# Building against a DUF4253 domain: a three-helix minibinder, edit by edit

Target, a DUF4253 domain-containing protein from Cyanophyceae: MNYDEAILKIRELGTNGCNYDVSTDDVLAKLDEWSLKIKFEVLEVTQDSVTIHFQTLPKDTAKFAEEIYQFCPDTVDQHFGCFDEMIESFTEADEDIPEDVYQLIEGVDFSDENYGLILLERALKIDGHVQLWWD

Starting binder, 64 residues: MRRLRFLAIVAGILKKRRLPRNIRRVVEEIEELLARREEAPSEAFIEEAEELLEEIIRWLRGGR

Co-folded model of the target and the binder:
Amino acid sequence: MNYDEAILKIRELGTNGCNYDVSTDDVLAKLDEWSLKIKFEVLEVTQDSVTIHFQTLPKDTAKFAEEIYQFCPDTVDQHFGCFDEMIESFTEADEDIPEDVYQLIEGVDFSDENYGLILLERALKIDGHVQLWWD
Amino acid sequence: MRRLRFLAIVAGILKKRRLPRNIRRVVEEIEELLARREEAPSEAFIEEAEELLEEIIRWLRGGR
Repeated sequence: MNYDEAILKIRELGTNGCNYDVSTDDVLAKLDEWSLKIKFEVLEVTQDSVTIHFQTLPKDTAKFAEEIYQFCPDTVDQHFGCFDEMIESFTEADEDIPEDVYQLIEGVDFSDENYGLILLERALKIDGHVQLWWD
Repeated sequence: MRRLRFLAIVAGILKKRRLPRNIRRVVEEIEELLARREEAPSEAFIEEAEELLEEIIRWLRGGR
């Protein structure tokens, strides 16, 4: 959906991350801030999530991933930072990881405490997608 | 097929976690699919499994 449609849906639904003290106005302000420097498309809006396709990225993608994590901690804490558990389960079952998932995790050191941020940055660089979900 | 095992493993992991509502619904659909699995699954059953797999992979990669 285009930017104006996304803003209307966010206002209509009151999309927020109140458990993280992120108000609907904070969500709108963040999207407005990004729109000045980054091209993106909003793919979906719910009461507690915004799914984004970034068509361009800032030069410093590691810094951008950190900014996303700070704004929406669950991008790492409830998603990319949970991949070690998933990989362990496939290993225990002696099952191959699908190629599309392997493309994201290839070469990642899961003992690195920052691996979730590394994966978030990779997802941004490979696909440009992130779901901002506040649990 | 091997894709059904992938779905079973992922559903087993994800059902224990807090998830976005749309993804929790997908996990529930996977569990319902697996509960109806037959020895010789129909083409429609396989297509349903493929759609659920694609949705989970898209979410894992940060998109929807």

Nothing here was measured: the structures are models, and each mutant's effect on binding was judged in silico from a model's own rating of the interface.

## The site

The binder docks where the target offers three kinds of surface. One is a greasy helical patch that includes Phe83, Met86, Phe90 and Ala93. Around it lie acidic residues: Glu95, Asp96, Asp100, Asp127 and Asp135. To one side is a strand carrying His129, Val130, Gln131 and Trp133.

In the starting model, binder helix 1 lays Phe6, Ile9, Val10 and Ile13 over the greasy patch, while Arg5 pairs with the target's Glu95. The loop after it brings Arg17, Arg18 and Pro20 to the target. Helix 3 adds Ile57, Trp59, Leu60 and Arg61, and the C-terminal tail runs beside the strand.

Each mutant below was built on the template, the best design so far. It became the new template only if it was predicted to bind better.

## The end of helix 3 and the tail

The first edit was Arg61→Trp, near the end of helix 3. Introducing it into the binder was predicted to lower affinity for the target. Arg61 had formed a salt bridge with the target's Asp127 and hydrogen bonds to Gln103 and the backbone of Asp100. Trp61 instead lay against Phe83, Met86, Pro98 and Val101, and the whole pose shifted. Binder residues Ile9, Ile57 and Leu60 each lost a contact, which may be why the new greasy surface did not pay. The template stayed as it was.

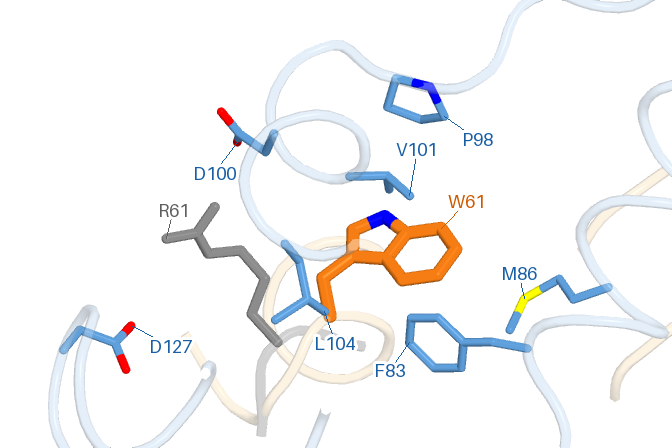
Arg61→Trp, with the old side chain in gray, the new one in orange and target residues including Phe83, Met86, Asp100 and Asp127 in blue. Throughout, dashed lines are the polar contacts of just the one model drawn; the text follows the consensus of the predictions, so the two can differ.

Next came a double edit in the tail, Gly62→Pro with Gly63→Pro. Against the template, this mutant was predicted to lose on affinity. Gly62 had shared backbone hydrogen bonds with the target's Val130 and Gln131, while Gly63 made only slight contact with Thr51 and His129. The model gave no reliable pose for the mutant. Proline stiffens a backbone and has less capacity for hydrogen bonding, so the strand pairing probably suffered, though the two edits cannot be separated.

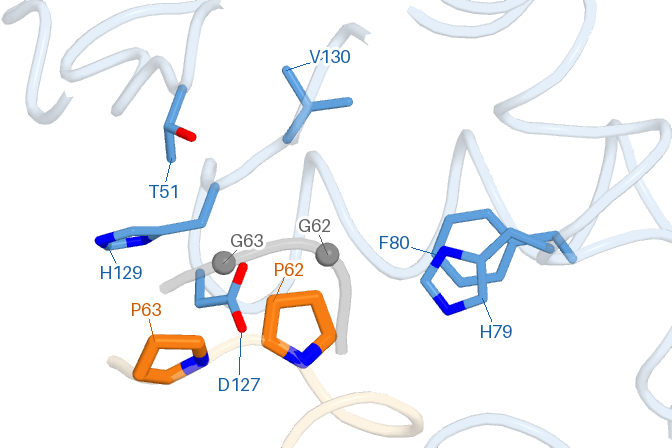
Gly62→Pro and Gly63→Pro near the target's Thr51, Asp127, His129 and Val130.

Ile13→Arg on helix 1 was then paired with Leu60→Val on helix 3. The two left the binder's predicted hold on the target far looser than the template's. Ile13 had rested on the target's Met86 and Ser89. Leu60 had covered Phe83 and Met86, with its backbone hydrogen-bonded to His79. No trustworthy pose came back. A charge facing Met86 is a plausible problem, but the smaller Val60 may also have contributed.

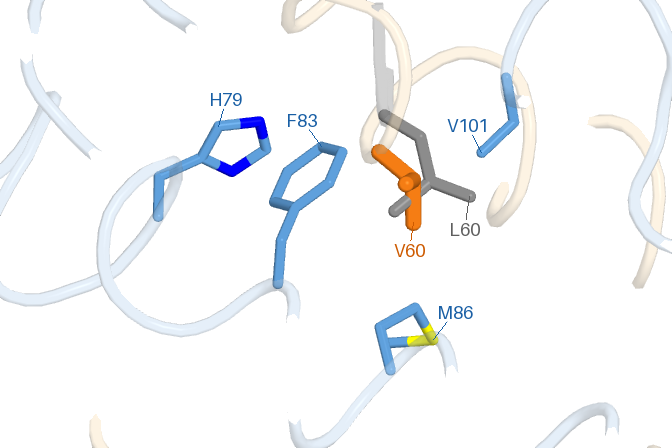
Leu60→Val beside the target's His79, Phe83, Met86 and Val101.

## The loop after helix 1, and helix 3 again

Arg18→Tyr changed the loop that follows helix 1. Taken alone, this mutant may well bind the target far less tightly than the template, by the model's estimate. Arg18 had formed a salt bridge with the target's Asp135 and lain against it. Tyrosine carries no positive charge to replace that pairing, which is the likeliest reason for the loss. The mutant's own contacts could not be read with confidence.

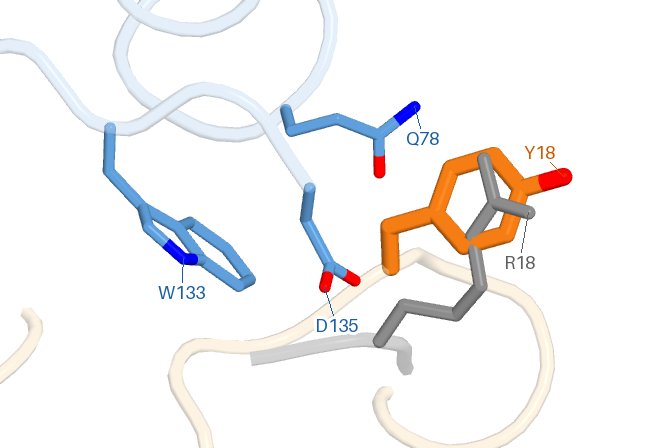
Arg18→Tyr near the target's Gln78, Trp133 and Asp135.

Trp59→Ala cut back a large side chain on helix 3. As long as it is included, the binder is predicted to underperform the template by a wide margin. Trp59 had lain against the target's His79 and hydrogen-bonded to Gln131, and its backbone had also bonded to His79. Alanine has neither the aromatic surface nor a polar group in its side chain, so both side-chain contacts were probably forfeited. The pose was again uncertain.

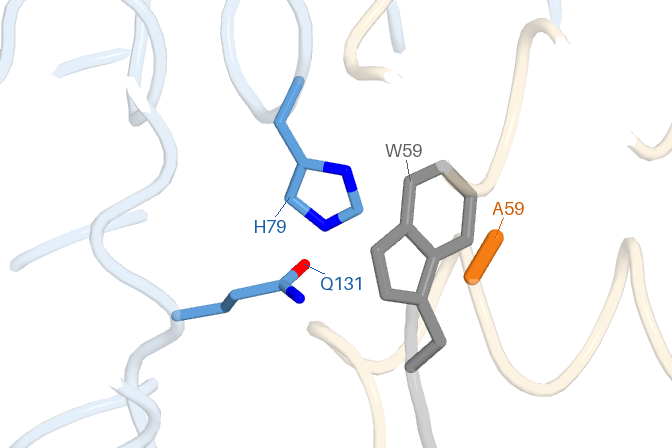
Trp59→Ala beside the target's His79 and Gln131.

Arg18→Phe and Leu60→Arg were tried together. Per the model, the pair probably lowers affinity for the target by a large amount. One edit removed the positive charge that had met the target's Asp135; the other put a charge where leucine had covered Phe83 and Met86. Either could plausibly hurt, and this mutant cannot apportion the blame. Its pose was not dependable.

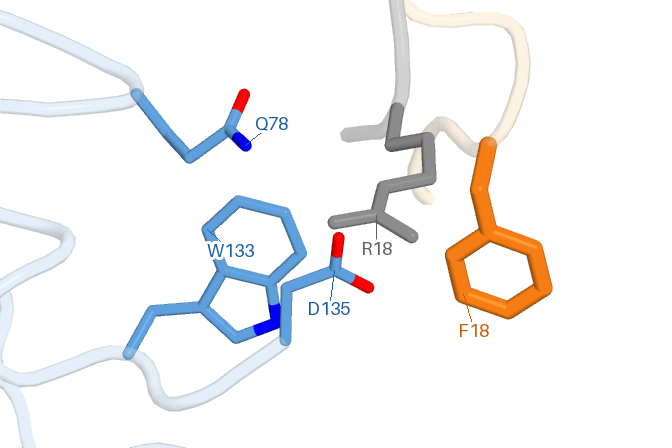
Arg18→Phe laid onto the earlier design's pose, near the target's Gln78, Trp133 and Asp135.

Glu43→Pro sits near the start of helix 3, away from the interface. Introducing it into the binder was predicted to keep affinity for the target about the same. Neither residue had a lasting contact with the target. Proline is often tolerated in a helix's first turn, which may be why nothing much changed. The edit was not carried forward.

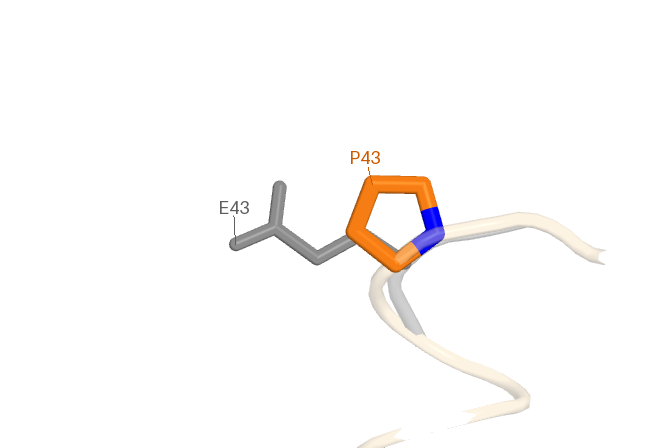
Glu43→Pro, with no target residue close enough to be drawn.

Arg5→Trp on helix 1 was joined with Arg18→Gln in the loop. Against the template, this mutant was predicted to lose heavily on affinity. Arg5 had formed a salt bridge with the target's Glu95 and a hydrogen bond to the backbone of Ala93, while Arg18 had paired with Asp135. Both replacements are neutral, so two charge pairings were probably given up at once. The model was unsure of the resulting pose, and the share due to Trp5 is unknown.

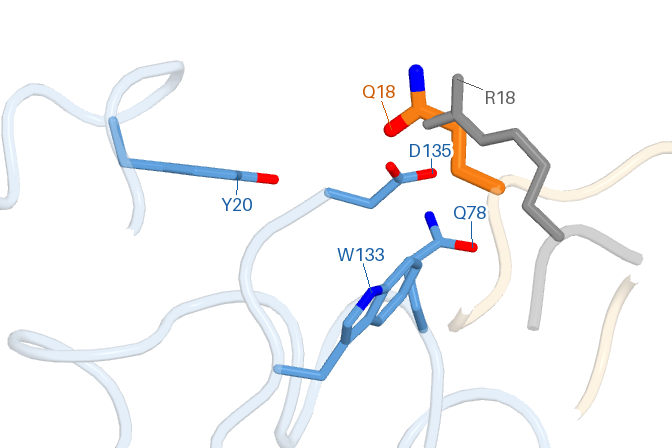
Arg18→Gln near the target's Tyr20, Gln78, Trp133 and Asp135.

Pro20→Tyr came at the far end of the same loop. It left the binder's predicted hold on the target looser than before. Pro20 had nestled against the target's Gln131 and Trp133. Tyrosine is aromatic but much bulkier, and may not fit in the same space. With no confident placement for Tyr20, that remains a guess.

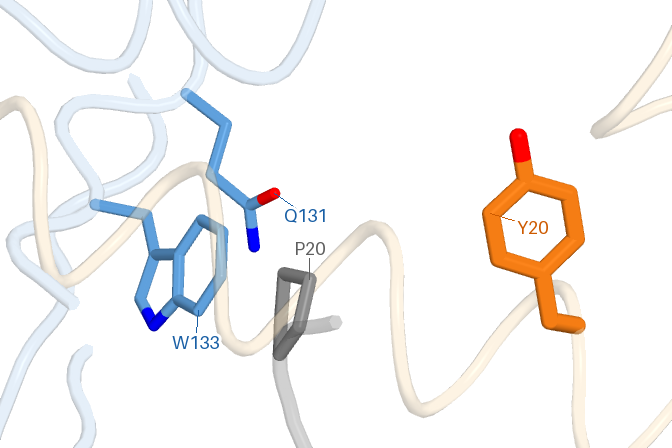
Pro20→Tyr laid onto the earlier design's pose, beside the target's Gln131 and Trp133.

## The greasy patch under helices 1 and 3

Ile9→Glu changed the middle of helix 1. Taken alone, this mutant may well bind the target less tightly than the template, according to the prediction. Ile9 had touched the target's Ser89, Phe90, Ala93 and Glu95; Glu9 kept only Ala93. New contacts appeared elsewhere, including hydrogen bonds from the binder's Arg18 and Asn22, but evidently did not compensate. An acidic side chain suits neither a greasy surface nor a neighboring glutamate, which probably explains the loss.

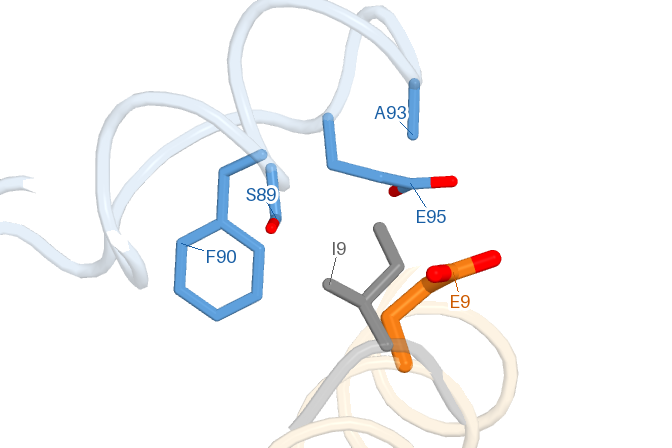
Ile9→Glu among the target's Ser89, Phe90, Ala93 and Glu95.

Leu60→Glu tested position 60 by itself. As long as this edit is included, the binder is expected to underperform the template by far. The leucine had covered the target's Phe83 and Met86. A charged glutamate is poorly matched to those two side chains, the likely reason for the drop, although its pose was not resolved. Here the predicted damage belongs to position 60 alone.

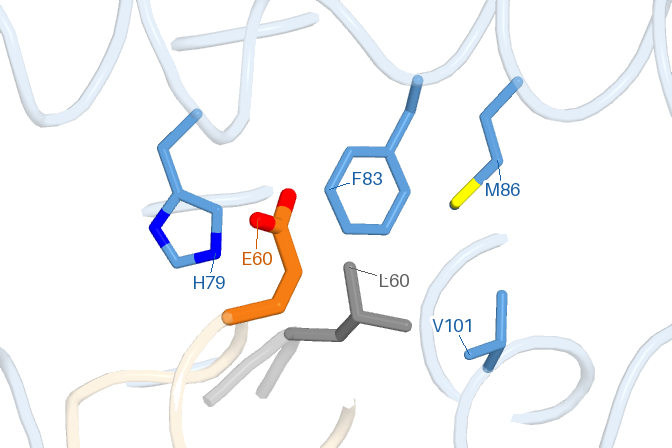
Leu60→Glu beside the target's His79, Phe83, Met86 and Val101.

Ile9→Trp was combined with Gly62→Tyr in the tail. Per the model, the two together probably lower affinity for the target. Ile9 had filled the space by Phe90 and Ala93, and Gly62 had paired through its backbone with Val130 and Gln131. Both newcomers are much larger, so crowding is a reasonable suspicion, but no clear pose emerged to test it or to separate the edits.

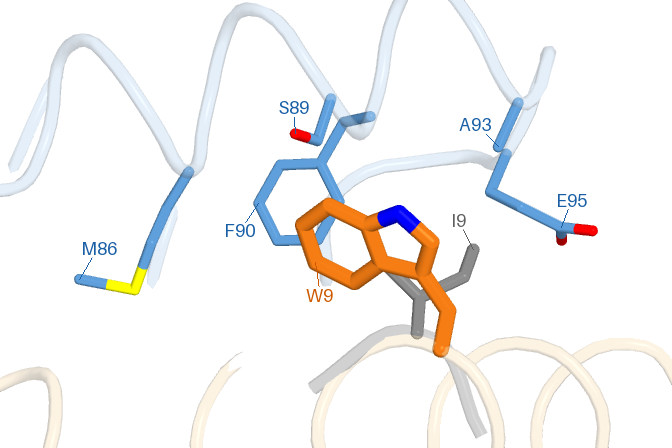
Ile9→Trp among the target's Met86, Ser89, Phe90, Ala93 and Glu95.

## The outer face of helix 3, and the edges

Leu53→Tyr and Glu54→Arg lie further up helix 3. Introducing them into the binder was predicted to raise its affinity for the target. Neither original residue had a steady contact there. Tyr53 now grazed the target's Pro98 and Asp100, while Arg54 still touched nothing lastingly. Tyrosine's aromatic, polar side chain suits a proline beside an aspartate, so it may be the main contributor, but the edits were never tested apart. Both were carried into the new template.

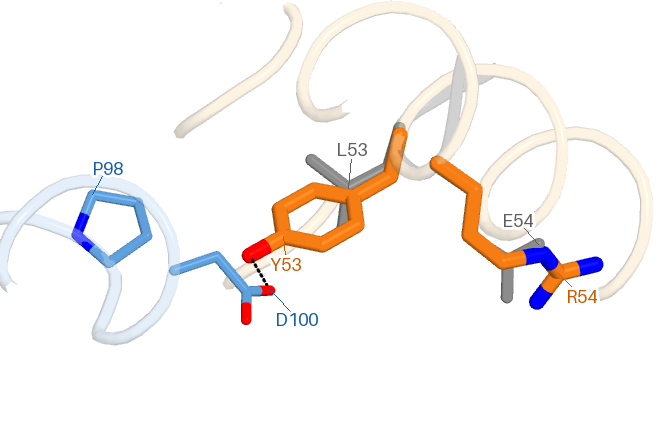
Leu53→Tyr and Glu54→Arg near the target's Pro98 and Asp100.

Arg21→Ala, at the start of helix 2, was made on that updated template. Against it, the mutant was predicted to tie on affinity. Arg21 had only brushed the target's Gln47, and Ala21 made no steady contact. So little was there to lose that the near-tie is unsurprising. The template kept Arg21.

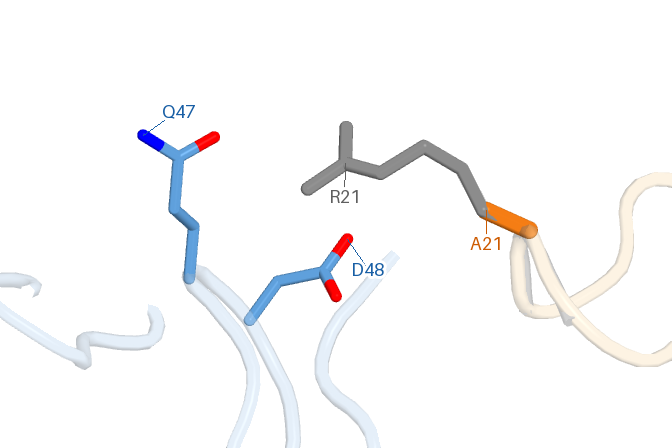
Arg21→Ala near the target's Gln47 and Asp48.

Leu19→Ala trimmed the loop before helix 2. It left the binder's predicted hold on the target looser than the template's. The contacts do not explain this: Leu19 had only grazed Trp133, and Ala19 grazed both Trp133 and Asp135. The binder's Asn22 even gained a hydrogen bond to Gln131, and its Arg64 moved against His129. Leu19 was retained.

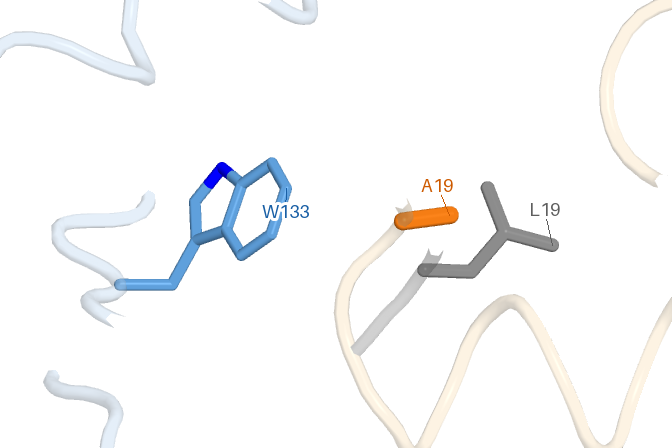
Leu19→Ala beside the target's Trp133.

Arg61→Trp then returned, this time alongside Tyr53 and Arg54. Taken alone, this mutant may well bind the target more tightly than the template, the model suggests. Arg61's salt bridge with Asp127 was given up, but Trp61 kept a hydrogen bond to the backbone of Asp100 and spread over Gln103, Leu104, Ala123, Ile126 and Asp127. The binder's Tyr53 also settled more firmly on Pro98 and Asp100. Tryptophan's broad surface probably paid off because it was better placed here than in the first attempt. The edit was carried forward.

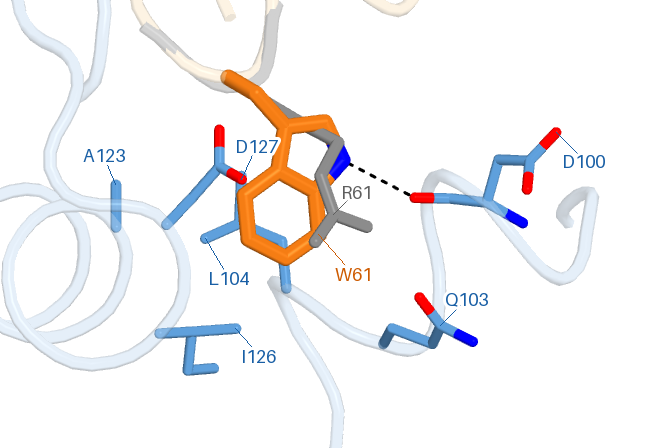
Arg61→Trp near the target's Asp100, Gln103, Leu104, Ala123, Ile126 and Asp127.

That last mutant is the best design overall, with Leu53→Tyr, Glu54→Arg and Arg61→Trp. It is predicted to bind far better than the starting binder.

Final binder: MRRLRFLAIVAGILKKRRLPRNIRRVVEEIEELLARREEAPSEAFIEEAEELYREIIRWLWGGR

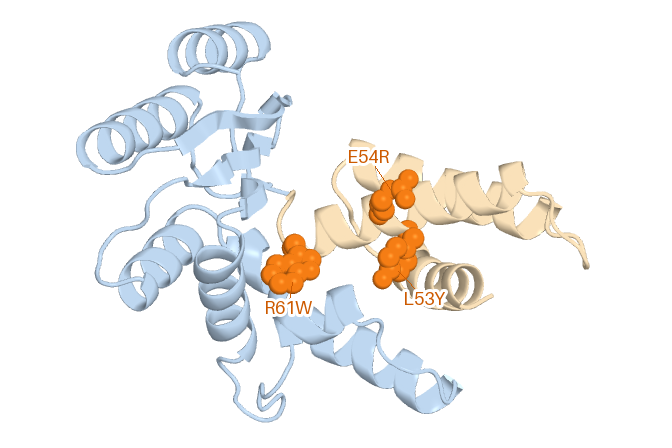
The whole final complex, with the target in pale blue, the binder in pale orange and the side chains changed from the start shown as orange spheres.

## What this target wants from a binder

The predictions favor a greasy core. Position 60 wants leucine over the target's Phe83 and Met86: glutamate alone was strongly disfavored, and valine and arginine fared badly in combinations. Position 9 favors isoleucine by Phe90 and Ala93. Glutamate was worse there, and tryptophan was worse alongside a tail edit. Ile13 looks worth keeping too, though its only replacement came with a second edit.

Around that core, the acidic residues call for positive charge. Arg18 opposite Asp135 has the clearest support, since every neutral replacement came with a large predicted loss, tyrosine by itself. Arg5 opposite Glu95 is a sensible partner, but was never tested alone.

Along the strand, the model favors Trp59 against His79 and Gln131, and the compact Pro20 beside Trp133. Gly62 is best left small and flexible, a tentative lesson because both of its replacements came with other edits.

On the outer face of helix 3, aromatic side chains are favored: Tyr53 by Pro98 and Asp100, and Trp61 across Leu104, Ala123 and Ile126. Context matters, because Trp61 was predicted to hurt before the edits at 53 and 54 and to help after them. The things to avoid are charge over the greasy patch, lost positive charge at Asp135, and bulk or stiffness forced into the tail.